The binder covers a largely hydrophobic stretch of helices and adjoining loop on a tetratricopeptide repeat protein from Bacteroidota. It is a 79-residue minibinder, and each trial mutates the best design so far, which I call the template. All structures and binding outcomes here are predicted, not measured.

Target sequence: MTGIKKSKNELLKDARLQELEGKTEDAIKSYNLVISKDPLQAGAYNRLMILYRKLKEYKKELAIIKQAIAAYEKDFKDDQQTWKKANSKSARLSLSLAKSMGLLNDKGLPVYEESQIISWRKRMETVQKKIKTPAKPQKKKPTKRLKKQN

Starting binder: SSSDEERRARRRSRPRLSFSEIDAIIRSVLGDVAAVPGEPTTEERLAIAERNGVDLYSSEVEDMWNSALEQLRALAAMA

This is the structural model for those sequences.
Amino acid sequence: MTGIKKSKNELLKDARLQELEGKTEDAIKSYNLVISKDPLQAGAYNRLMILYRKLKEYKKELAIIKQAIAAYEKDFKDDQQTWKKANSKSARLSLSLAKSMGLLNDKGLPVYEESQIISWRKRMETVQKKIKTPAKPQKKKPTKRLKKQN
Amino acid sequence: SSSDEERRARRRSRPRLSFSEIDAIIRSVLGDVAAVPGEPTTEERLAIAERNGVDLYSSEVEDMWNSALEQLRALAAMA
């Protein structure tokens, strides 16, 4: 059904089915469409990270991890901006207090992070090491097509 | 110390807070401070911080309160 706009949930279903059918490049395209519609869809980010790891596309895996973290940081900053507009009289004091009480770091981001964000930061460190200092030569891709055989 | 390690573990595993929720914590701390007769002791300050999810190292709680107390009073005066 070309020309009909699919919902995020329909795209997620498509992506998961494509992945189970071994249509890896189609699944990657579908997961990327999911995060374009919902930049906070952690499941789609996680599947993209796994798929790129399986394909040994470490630079692309790193890019997706960075995109996920940046999207959640942007969401918090947007939330802060909305709150500042609604509370302009007290905003500076509340920000200063939040930092003094260890609820925000020096960059104004939450000290308390969801376990998913913590996990993504650890994954990013691991991937960066794989890019810069591989323990062994990476196996070259045998073809220009990037699909997994079951 | 082991209590600092526990506080770091709690911080790493907590759900993300919106800024409205962070501000609500600040105002809850203000209310708890106001309910203490006189100047809160170090133990009372620690209890207030922990009750409100402000998990600082025990060595930092006094510095936090000294730094924040004037600001807490200023925030209360705006209400």

If you make F19->D in binder helix 2, predicted binding goes down sharply. The phenylalanine lies against target F76, Q80, W83, L95 and L104, with a backbone hydrogen bond to D79, whereas the aspartate variant cannot be placed reliably. A short, charged side chain probably pays heavily for shedding water in this greasy patch. The starting design remains the template.

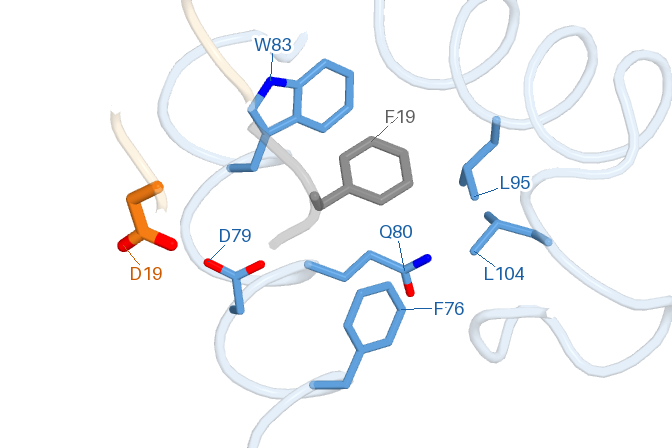
F19->D is laid onto the earlier pose, with the old side chain gray, the new one orange, and target F76, D79, Q80, W83, L95 and L104 blue. These views use one predicted model apiece and draw its polar contacts as dashes; the text follows the consensus of the predictions, so the two can differ.

The V54->N variant is predicted to bind far less tightly than the template. This binder loop valine rests on target M101, and with asparagine no convincing complex forms. Binder V29, L56 and M64 also gather around that methionine, so a polar amide likely disrupts a shared hydrophobic cluster. V54 stays.

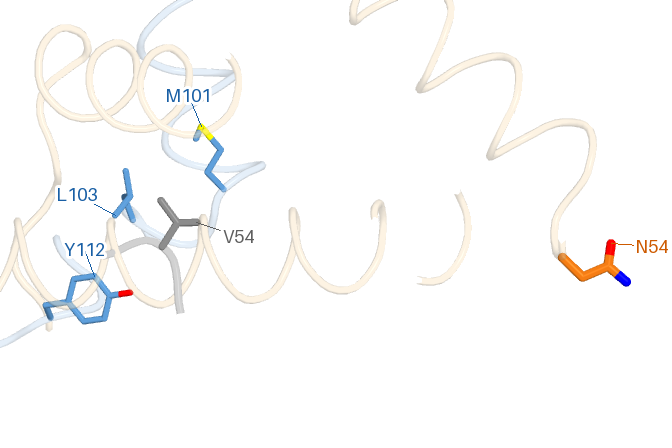
V54->N is laid onto the earlier pose beside target M101, L103 and Y112.

For Q71->Y, in binder helix 4, the computed effect on binding is favorable. Glutamine touches target L93 and L97, while tyrosine lies against S90, L93 and S94 and hydrogen bonds to S94. Binder I26 meanwhile loses target A98. The ring's extra nonpolar surface, its hydrogen bond or both may explain the gain. Y71 joins the template.

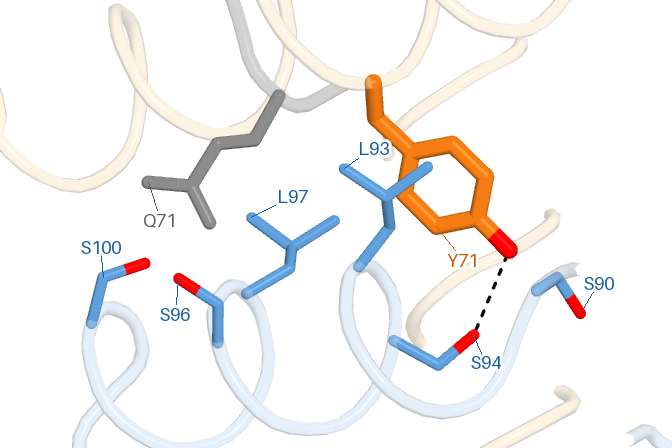
Q71->Y is shown with target S90, L93, S94 and L97.

Once F19->M is made, the modelled interaction is strengthened. Methionine keeps target Q80, W83 and L95, gives up F76 and L104, and recovers the backbone hydrogen bond to D79, which the Y71 template lacks. Binder I22 also lets go of target L103. Perhaps a flexible hydrophobic chain settles into this patch more comfortably than a rigid ring, even while touching less of it. M19 is carried forward.

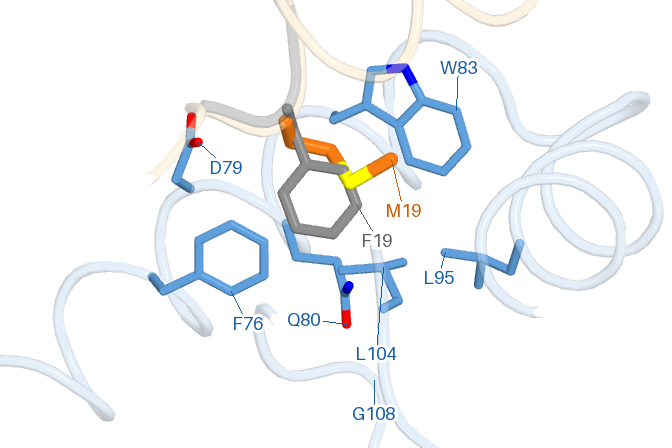
F19->M is shown among target F76, D79, Q80, W83, L95 and L104.

Relative to the template, R14->Q is predicted to make a much poorer binder. The arginine, in the loop after binder helix 1, leans on target Y112. Glutamine finds no lasting partner, and the binder docks differently. With the whole pose changed, the lost contact alone is not a secure explanation. R14 is kept.

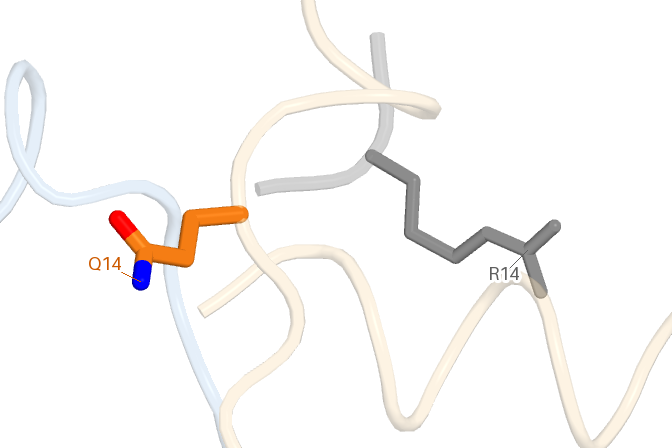
R14->Q is shown with the old binder laid onto the new pose and no target residue close enough to draw.

Predicted affinity for the variant combining R16->K, M19->Q, I26->V and A74->T falls steeply. In the template, binder R16 forms a salt bridge with target D75 and touches P110 and E114, while binder M19 occupies the target's W83 patch. Binder I26 meets target S94, A98 and M101, and binder A74 meets target L93. The variant has no dependable pose. Added polarity at 19 and 74 or a shorter chain at 26 could each hurt, but the trial cannot separate them. None of the mutations is kept.

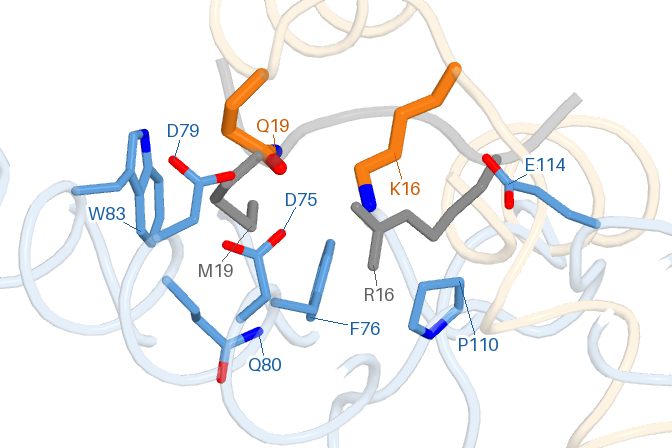
R16->K and M19->Q are laid onto the earlier pose near target D75, Q80, W83, P110 and E114.

If you make I25->Y in binder helix 2, predicted binding stays about where it is. Isoleucine touches target M101 and L103, and tyrosine retains only L103. The position seems to have room for a ring without profiting from it, so the template keeps I25.

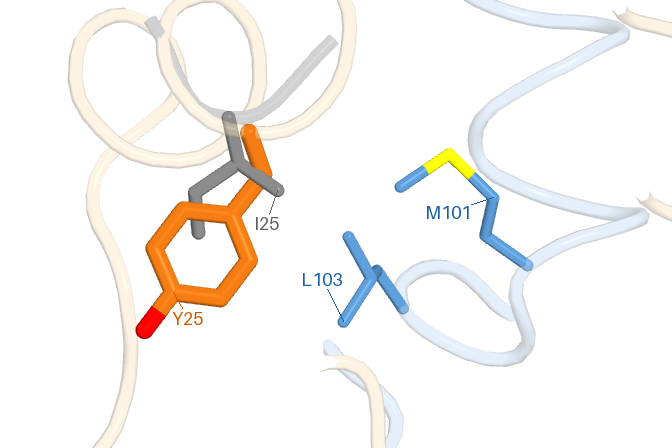
I25->Y is shown next to target M101 and L103.

With M19->W, S58->G, M64->L and S67->D together, the modelled complex is less tight than the template's. Tryptophan keeps methionine's contacts and adds target F76 and L104. In binder helix 4, position 58 stays off the target, L64 adds target S100 to M101, and D67 keeps target L97 while hydrogen bonding to S96 and S100. Binder E70 picks up target L93 as binder A74 loses it, and binder I22 loses target L104. Extra contacts need not mean a better fit: crowding by the indole or partial burial of the aspartate might outweigh them, though neither is tested alone. The template stands.

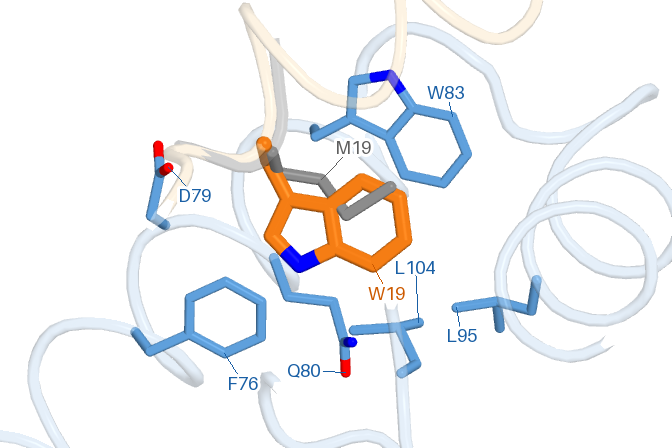
M19->W is shown among target F76, D79, Q80, W83, L95 and L104.

The predicted effect of R16->N is strongly unfavorable for binding. Asparagine in this binder loop keeps neither the salt bridge to target D75 nor the contacts with P110 and E114. The binder shifts, its M19 leaving target L95 and its A74 leaving target L93. A short, neutral side chain probably lacks the reach and charge for this acidic area. R16 stays.

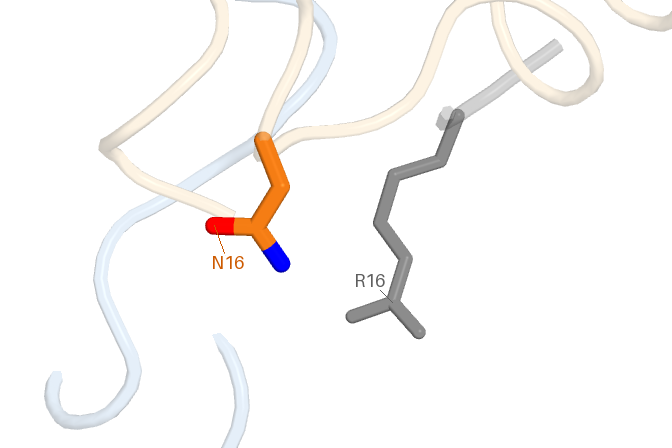
R16->N is shown with the old binder laid onto the new pose and no target residue within drawing range.

Once R12->H is made in binder helix 1, the computed interaction is badly undermined. Neither side chain holds a steady contact with the target, yet the pose moves. The contacts do not explain this result, and R12 is retained.

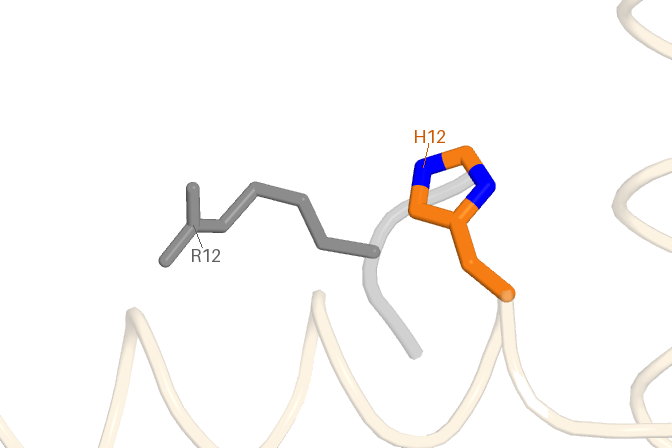
R12->H is shown with the old binder laid onto the new pose, without any target residue near enough to include.

Compared with the template, D23->N is expected to give a poorer binder. The aspartate in binder helix 2 lies against target W83 and hydrogen bonds to it. Asparagine keeps the contact but loses the bond, while binder I26 gains target L97 and binder M19 loses target L95. A carboxylate is plausibly the better acceptor for the indole NH. D23 stays.

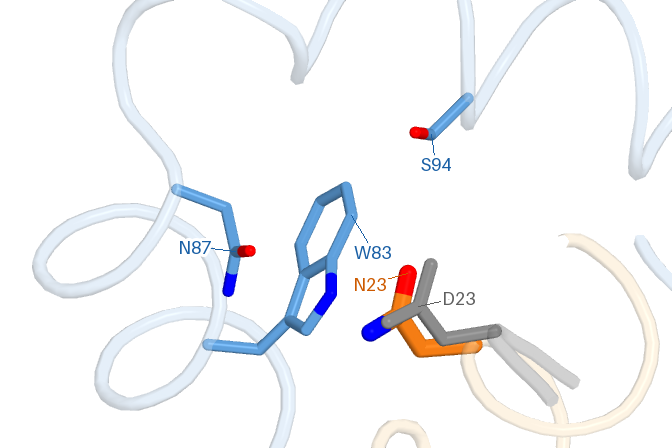
D23->N is shown with target W83, N87 and S94.

Predicted affinity for the variant carrying D23->Y, I25->Y, D63->T and Y71->I drops a long way. No credible pose emerges. The mutations remove the binder groups that hydrogen bond to target W83 and S94, from positions 23 and 71 respectively, whereas binder D63 only grazes target S100. I25->Y is roughly neutral alone, which points toward the other mutations or their combination. The template is unchanged.

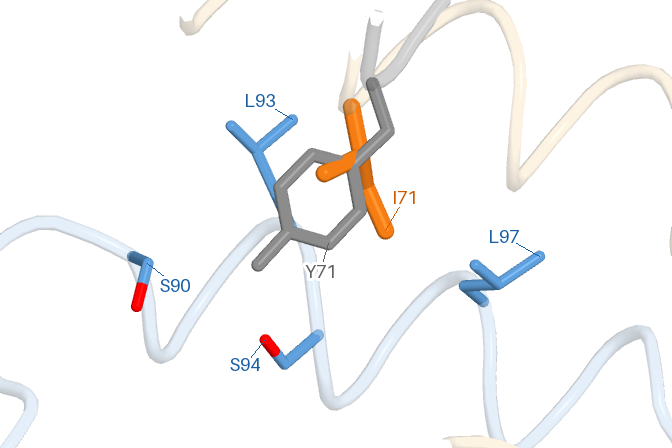
Y71->I is laid onto the earlier pose beside target S90, L93, S94 and L97.

If you make R14->D, predicted binding more or less stays put. Aspartate loses the arginine's contact with target Y112 and gains nothing in its place. That contact therefore looks dispensable, and the contacts leave it unclear why glutamine here fares so much worse. The template keeps R14.

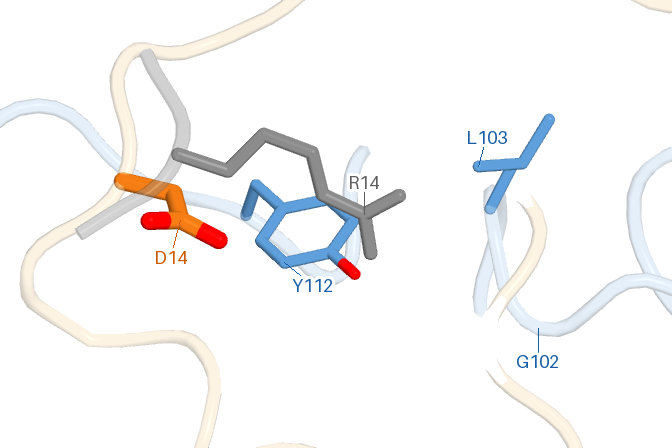
R14->D is shown near target G102, L103 and Y112.

The A74->G variant is computed to bind much less tightly than the template. The alanine in binder helix 4 rests on target L93, while glycine holds no lasting contact and the binder takes a different pose. Losing the methyl group removes a small hydrophobic contact, and glycine may also loosen the helix. A74 remains.

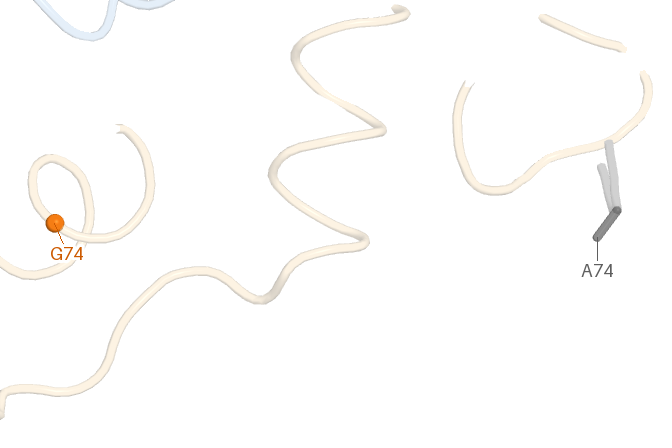
A74->G is shown with the old binder laid onto the new pose and no target residue near enough to draw.

For E5->A, P15->R, E50->D and Y71->L together, the predicted effect on binding is favorable. Binder positions 5 and 50, in helices 1 and 3, stay off the target, and the new loop residue R15 just brushes target Y112. Binder L71 keeps target L93 and S94, but loses L97 and the hydrogen bond to S94. Elsewhere, binder R16, M19 and I22 gain target E113, F76 and L103, respectively. Binder M19 gives up target L95 and the backbone bond to D79, and binder I26 leaves target M101. No single mutation can take the credit, but the tyrosine's hydrogen bond appears unnecessary in this setting. All four enter the template.

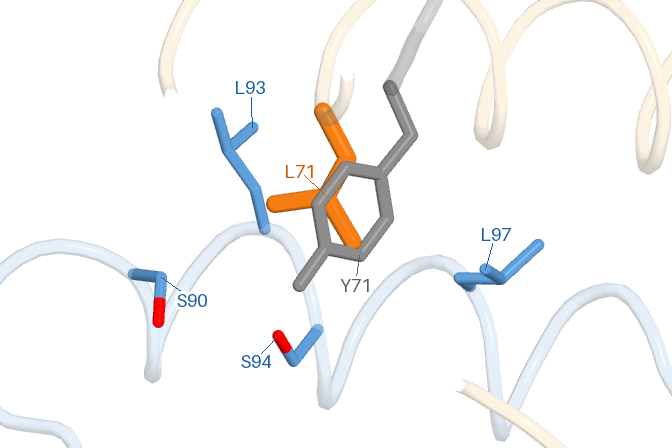
Y71->L is shown with target S90, L93, S94 and L97.

Once R16->K is made, the modelled interaction is about as strong as in the template. Lysine keeps target P110, E113 and E114 and loses only Y112. Unlike asparagine, it preserves a long chain and a positive charge, which is probably what this acidic loop needs. The template keeps R16.

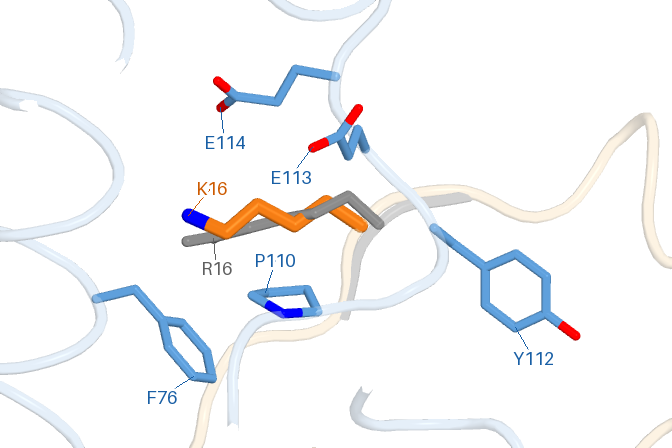
R16->K is shown with target P110, Y112, E113 and E114.

The best design overall carries E5->A, P15->R, F19->M, E50->D and Q71->L. It is predicted to bind far better than the start, with a confidently modelled interface.

Final binder: SSSDAERRARRRSRRRLSMSEIDAIIRSVLGDVAAVPGEPTTEERLAIADRNGVDLYSSEVEDMWNSALELLRALAAMA

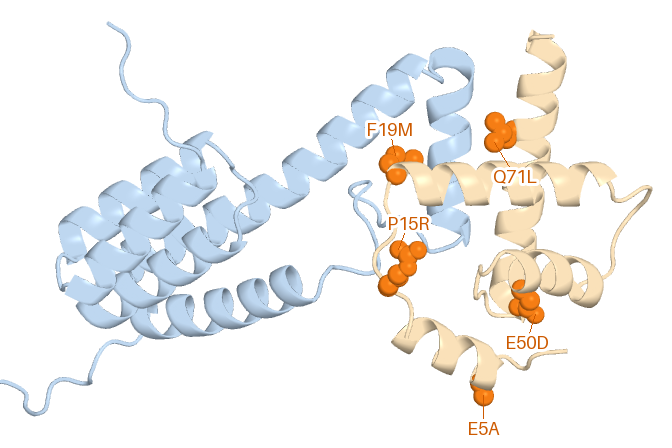
The whole final complex is shown with the target pale blue, the binder pale orange, and the side chains that differ from the start as orange spheres.

Against this target, the predictions favor a hydrophobic binder face with a few well-placed charges. Binder position 19 does best with methionine against the target's W83 patch, and binder V54 belongs to a nonpolar cluster around target M101. Along target L93 and S94, the favored designs have tyrosine or leucine at binder position 71 and alanine at 74. Binder position 23 prefers aspartate for its hydrogen bond to target W83, and position 16 suits arginine or lysine beside target E113 and E114.

The predictions argue against aspartate at binder position 19, asparagine at 16, 23 or 54, and glycine at 74. They also disfavor histidine at 12 and glutamine at 14, for reasons the contacts do not reveal.